The target is a fibronectin type-III domain-containing protein: MVIKNRDDNELPGPPSKPQVTDVTKNSVSLSWQPGLAGATPISSFVIEAFSQSVSNSWQTVADHVKTTQYTVKGLRPNTIYLFMVRAVNTQGLSDPSPMSEPVRTQGTWISLHGTVE

The starting binder is a nanobody, numbered sequentially along its chain: DVQLVESGGGLVQPGGSLRLSCAYSGSTSRINFVDWYRQAPGKERELVAGINIRKPSDADSTNYADSVKGRFTISRDSAKNTVYLQMNSLKPEDTAVYYCNAILLIYRGLENYWGQGTQVTVSS

A model of the two together, with the target as the first chain:
């Protein structure tokens, strides 16, 4: 006897709004919770980013993410980003999460007592 | 819509100081960032300093260009809907039109509003 998924959805539900947990000049760390499972278990997540100075579109910045937290690297300094996350199962991608709060990466600077970052 | 009015520009000698003001009005509850940009003759507009007005005023809410770090300070007075740029130890290289920019969160993106600019001239 096969027990069907109670909501009959093939795709997973969207993850929660990603929270920004750390920011550097070139990276942003995010944390979220998965949404409802679909017909098959959530296997990974995809992270999308929007930047006011890079493009007028959302771009994938990470995929095959196996955890519910991730540090997006390779970002430009002094740049405002928005993030969304999608869950992945064998059937495809969820709708996107709500957008993160907008976050600006740090600038390049030299501390009087430290090193150049 | 958001409206921005810059003031406080002028002529100053090298080593001098100026304080710029950016008063914002209109749909101000949607503003996330207020930035100062500058544009010198023949150059592209560049970020000088920015502040996240949705956060408490501290080091995590502000950003600076390398060329102004330690000389310029961005701050705000939320009661007056105003952001300030305190410019100390001014150099001829700081000569530019200074623009205020408000950045608003919109549905799945960001929107920008610009002021008219205020001239800063650093010369003897």
């Amino acid at each position: 006897m096969v027990i069907k998924n109670r909501d009959d959805n093939e795709l997973p539900g969207p993850p929660s709004k990603p929270q920004v947990t750390d920011v550097t000049k070139n990276s942003v760390s995010l944390s979220w919770q998965p949404g409802l499972a679909g017909a098959t278990p959530i296997s990974s997540f995809v992270i999308e980013a929007f930047s006011q100075s890079v493009s007028n579109s959302w771009q994938t910045v990470a995929d095959h993410v196996k955890t519910t937290q991730y540090t997006v690297k390779g970002l430009r300094p002094n740049t405002i980003y928005l993030f969304m996350v999608r869950a992945v199962n064998t059937q495809g991608l969820s709708d996107p999460s709500p957008m993160s709060e907008p976050v600006r990466t740090q600038g390049t600077w030299i501390s009087l007592h430290g090193t150049v970052e | 819509d958001v409206q921005l009015v810059e003031s406080g520009g002028g002529l100053v000698q090298p080593g001098g100081s100026l304080r710029l003001s950016c008063a914002y009005s209109g749909s101000t509850s949607r503003i996330n960032f207020v930035d100062w940009y500058r544009q010198a003759p023949g150059k592209e507009r560049e970020l000088v300093a920015g502040i996240n007005i949705r956060k408490p005023s501290d080091a995590d809410s502000t950003n600076y260009a390398d060329s102004v770090k330690g000389r310029f300070t961005i701050s705000r007075d939320s009661a007056k809907n105003t952001v300030y740029l305190q410019m100390n130890s001014l150099k001829p290289e700081d000569t530019a039109v200074y623009y205020c920019n408000a950045i608003l969160l919109i549905y799945r993106g960001l929107e920008n509003y610009w002021g008219q600019g205020t001239q800063v001239t650093v010369s003897s």

Every rise, fall or lack of change described here is a computational estimate, and the structures too are predicted rather than measured.

## I106A

Binder I106, in CDR3, only grazes target M99. What happens when it shrinks to alanine?

Computed binding goes up, and this candidate becomes the parent sequence. A106 still only grazes M99, while the backbone of binder Y64 gains a hydrogen bond to target N78. The local contacts do not explain the improvement.

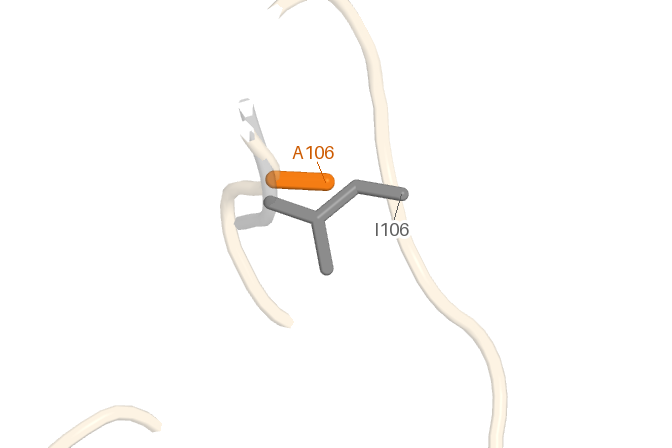
I106A, with no target residue near enough to draw; close-ups show old side chains in gray, new ones in orange and target residues in blue. Here and below, any dashes link polar atoms that lie close in one sampled model; the description keeps to bonds found in a majority of the models.

## F33M

In CDR1, binder F33 rests against target I80, P102 and R104. How does methionine, also hydrophobic, fare there?

Computed binding goes down sharply, so F33 stays. Methionine keeps I80 and P102 but loses R104, suggesting that a flexible chain covers this patch less well than a flat ring.

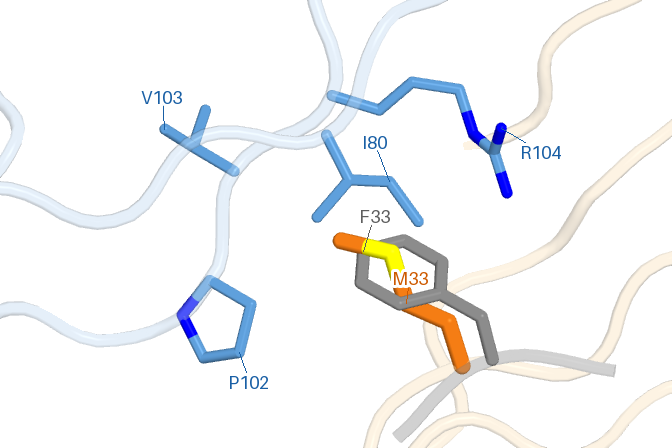
F33M beside target I80, P102, V103 and R104.

## F33I and R108W

Binder F33 covers that same patch, while R108 in CDR3 makes a backbone hydrogen bond to target W58 and lies near the like-charged target R86. What do isoleucine and tryptophan do together?

They send computed binding far down, and neither is kept. W108 preserves the backbone bond, but I33 touches only target I80, and the binder shifts, losing contacts with target N78, P102 and T105. Losing the F33 ring is a plausible cause, though the edits are not separated.

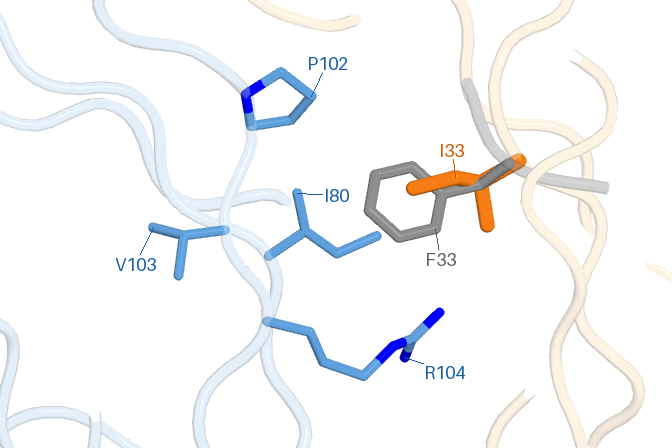
F33I beside target I80, P102, V103 and R104.

## V34M and A106I

Binder V34, in CDR1, has no stable target contact, and A106 brushes target M99. What if the first becomes methionine and the second returns to isoleucine?

Computed binding goes down, and the parent sequence stands. Neither residue gains a contact, and binder D66 stops leaning on target T108. Undoing I106A probably contributes, but the share of V34M is unknown.

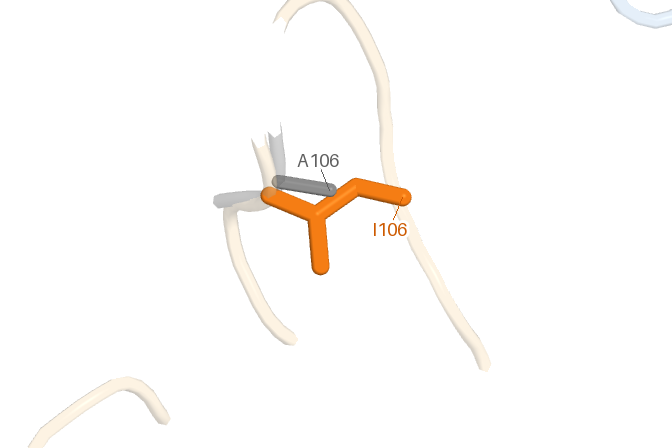
A106I, with no target residue near enough to draw.

## Y107G

Binder Y107, in CDR3, has only a glancing contact with target M99. Does removing its side chain matter?

Computed binding holds about level, and the parent sequence keeps Y107. Glycine also skims M99, so the ring appears to add little to the interface.

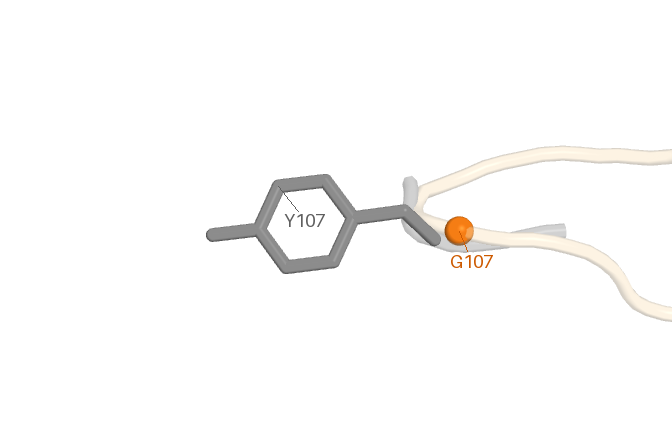
Y107G, with no target residue near enough to draw.

## I103N

Binder I103, in CDR3, lies against target I80. What follows from swapping in asparagine, similar in size but polar?

Down goes computed binding, and the edit is dropped. N103 still meets I80, but binder Y64 loses its backbone bond to target N78. An amide is probably a poorer partner for the hydrocarbon side chain of I80.

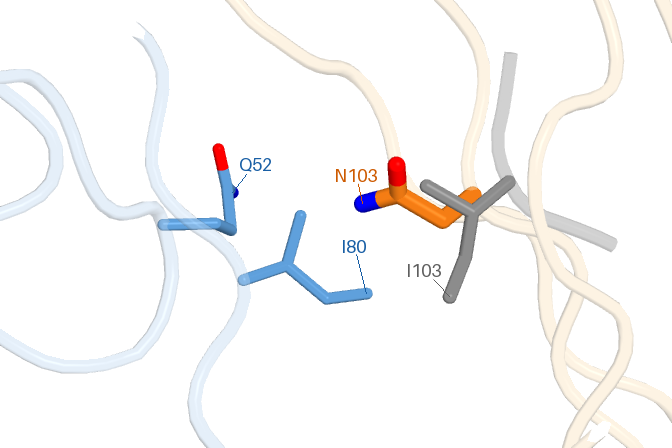
I103N beside target Q52 and I80.

## F33M and L110Y

Binder F33 touches target I80, P102 and R104, while L110 in CDR3 nestles among target F50, Q52, I80, L82 and P102. How does F33M fare when paired with L110Y?

Computed binding goes down steeply, and both are discarded. M33 again loses R104. Y110 gives up P102 but hydrogen-bonds to target S51 and the backbone of Q52 and I80, while binder N63 loses its bonds to target N78 and T105. F33M alone is already costly, so the effect of tyrosine remains unclear.

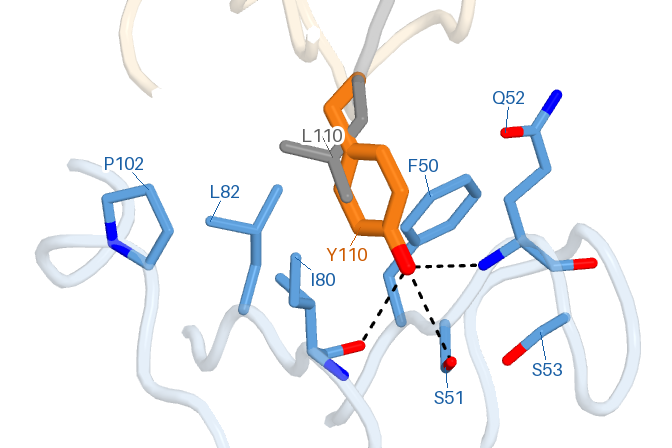
L110Y among target F50, S51, Q52, I80, L82 and P102.

## L105P

Binder L105, in CDR3, sits against target L82 and M99. What does proline, with its restricted backbone, do here?

With proline, computed binding goes up, and L105P joins the parent sequence. P105 rests on target P102 instead, while binder L47 and D66 lose their packing against target N78 and T108, respectively. Proline may help by holding the loop in a suitable shape.

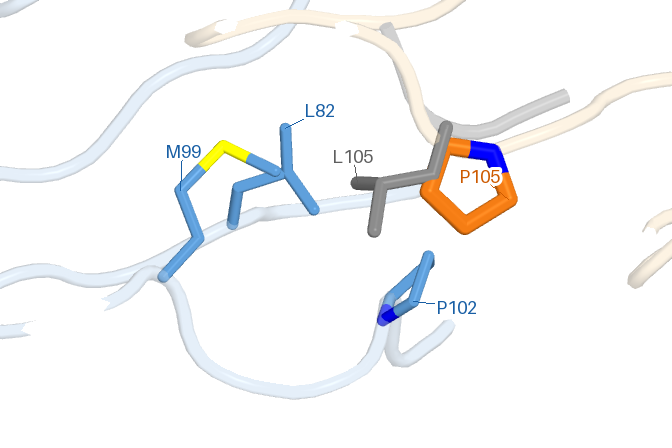
L105P beside target L82, M99 and P102.

## F33Q

Binder F33 now spans target I80, P102, V103 and R104. What happens with glutamine in its place?

Computed binding goes down a long way, and phenylalanine remains. Q33 reaches only I80, and binder L110 loses its own contact with that residue. A polar, flexible chain seems ill suited to this largely nonpolar patch.

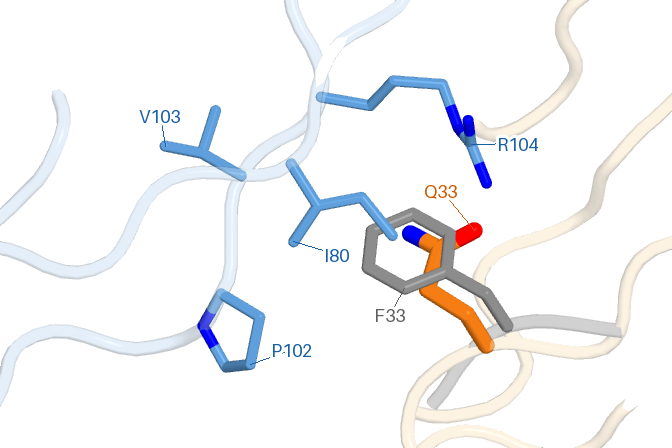
F33Q beside target I80, P102, V103 and R104.

## L110Q

Binder L110 contacts target F50, Q52, I80, L82 and P102, and its backbone hydrogen-bonds to Q52. How does glutamine compare?

It takes computed binding far down and is not kept. Q110 touches and hydrogen-bonds to Q52 alone, while binder N32 gains a bond to target E101. These polar contacts apparently cannot replace leucine's hydrophobic packing.

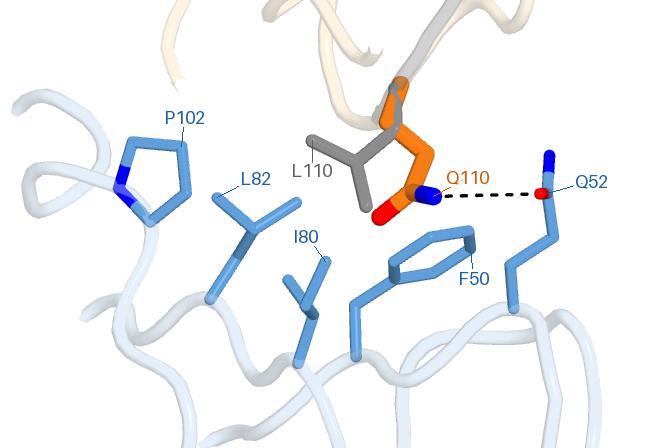
L110Q among target F50, Q52, I80, L82 and P102.

## N32G

Binder N32, in CDR1, leans on target P102. What comes of trimming it to glycine?

Computed binding goes down, so N32 stays. Glycine has no lasting target contact, and the backbone bond from binder Y64 to target N78 disappears. Lost packing and a looser loop may both contribute.

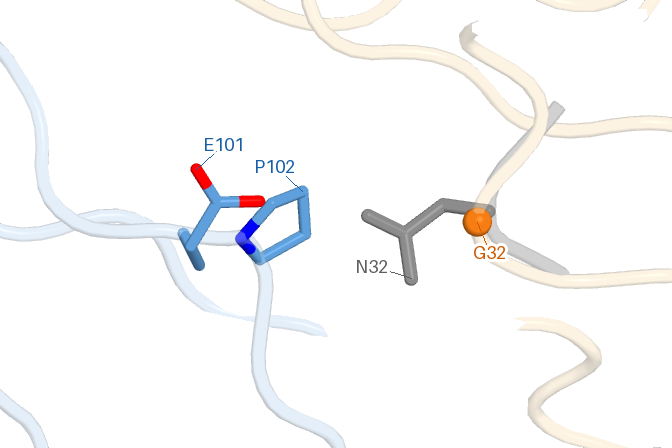
N32G beside target E101 and P102.

## N32L

And if binder N32, against the nonpolar ring of target P102, becomes leucine?

Computed binding goes down heavily, leaving the parent sequence unchanged. L32 still touches P102, but binder F33 loses target P102 and V103, and binder P105 also loses P102. Leucine may crowd its neighbors off the patch.

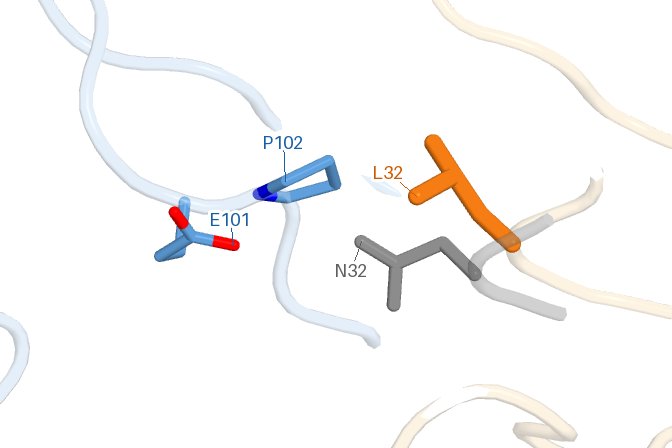
N32L beside target E101 and P102.

## D35E

Binder D35, in CDR1, forms a salt bridge with target R104. What does glutamate do, with the same charge and an extra methylene?

It drives computed binding far down and is set aside. The bridge survives, but hydrogen bonds from binder N63 to the target T105 backbone and from the binder Y64 backbone to target N78 vanish. The longer chain probably disturbs the surrounding fit.

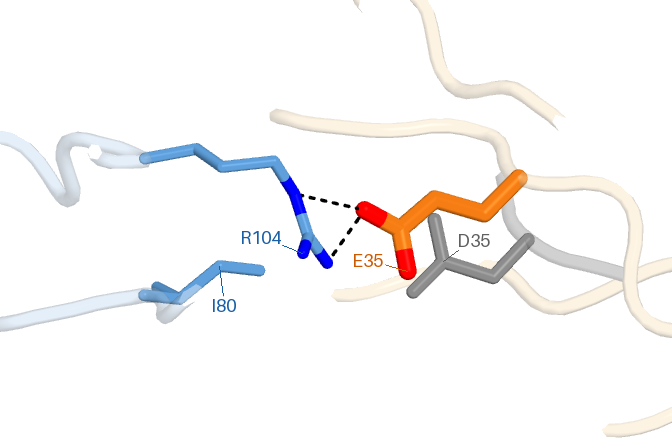
D35E beside target I80 and R104.

## N52D and G109S

Binder N52, in CDR2, makes no consistent target contact, and G109, in CDR3, skims target F50, L82 and M99. What happens with aspartate and serine?

Computed binding goes up, and both edits enter the parent sequence. Their own contacts are unchanged, but binder R54 gains a hydrogen bond to the target P102 backbone, and binder R108 settles against target W58 and M84. The effect may work through loop shape, and neither edit can be credited alone.

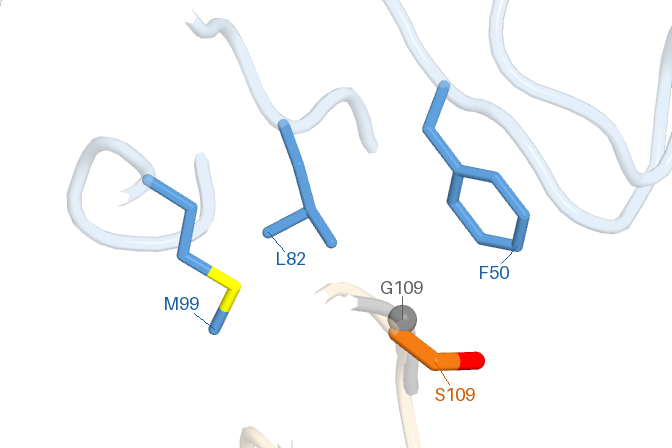
G109S beside target F50, L82 and M99.

## D35E in the new parent sequence

Binder D35 still pairs with target R104. With D52 and S109 in place, how does glutamate fare?

Computed binding again goes down, though less steeply, and D35 is retained. E35 forms no salt bridge this time, merely brushing target I80 and R104. Binder N63 and D66 lose hydrogen bonds to target T105 and T108, respectively. Both D35E candidates suggest that matching the charge is not enough.

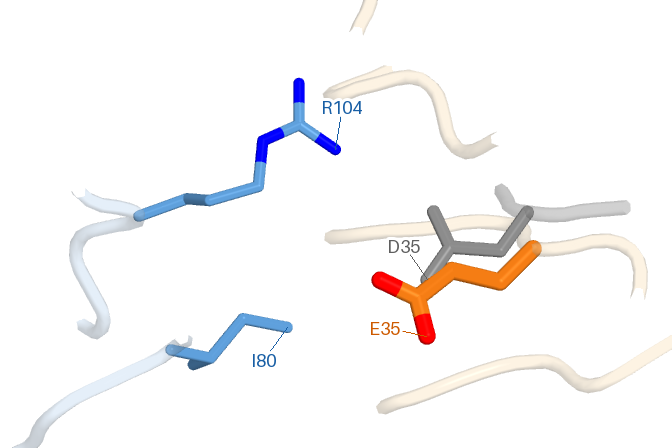
D35E beside target I80 and R104.

## I51R

Binder I51, in CDR2, just reaches target R104. What does a positively charged arginine do there?

Computed binding is essentially unchanged, and the edit is not carried forward. R51 makes no persistent target contact, which may be why its charge matters little.

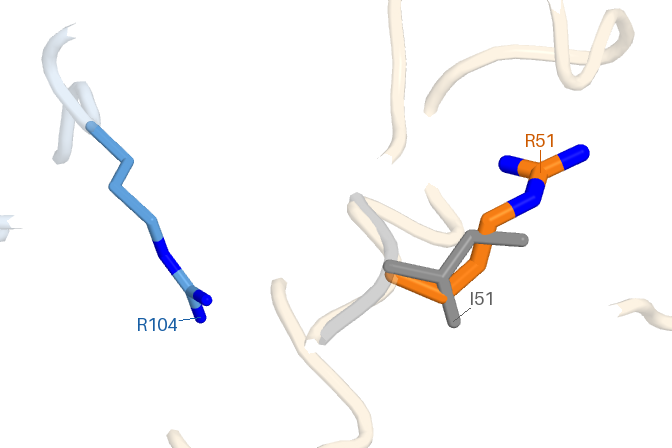
I51R beside target R104.

## What the predictions favor

The best design carries N52D, L105P, I106A and G109S, and its computed binding is far above that of the starting nanobody, with a confidently predicted interface.

Its sequence is: DVQLVESGGGLVQPGGSLRLSCAYSGSTSRINFVDWYRQAPGKERELVAGIDIRKPSDADSTNYADSVKGRFTISRDSAKNTVYLQMNSLKPEDTAVYYCNAILPAYRSLENYWGQGTQVTVSS

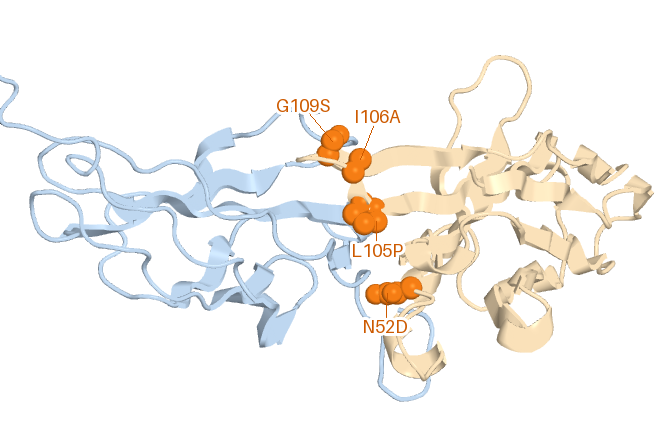
The final complex, with the target in pale blue, the binder in pale orange and side chains that differ from the start as orange spheres.

The predictions favor a binder that covers the target's nonpolar surface around I80, L82 and P102. On the binder, that means an aromatic ring at 33, leucine at 110 and a hydrophobic side chain at 103, with asparagine preferred to glycine or leucine at 32. Beside this patch, the short binder D35 pairs with target R104, and framework N63 and the Y64 backbone hydrogen-bond to target N78.

The modelled gains come around that core, from binder proline at 105, alanine at 106, and D52 together with S109. The predictions disfavor replacing the F33 ring, putting polar amides at 103 or 110, and lengthening the acid at 35.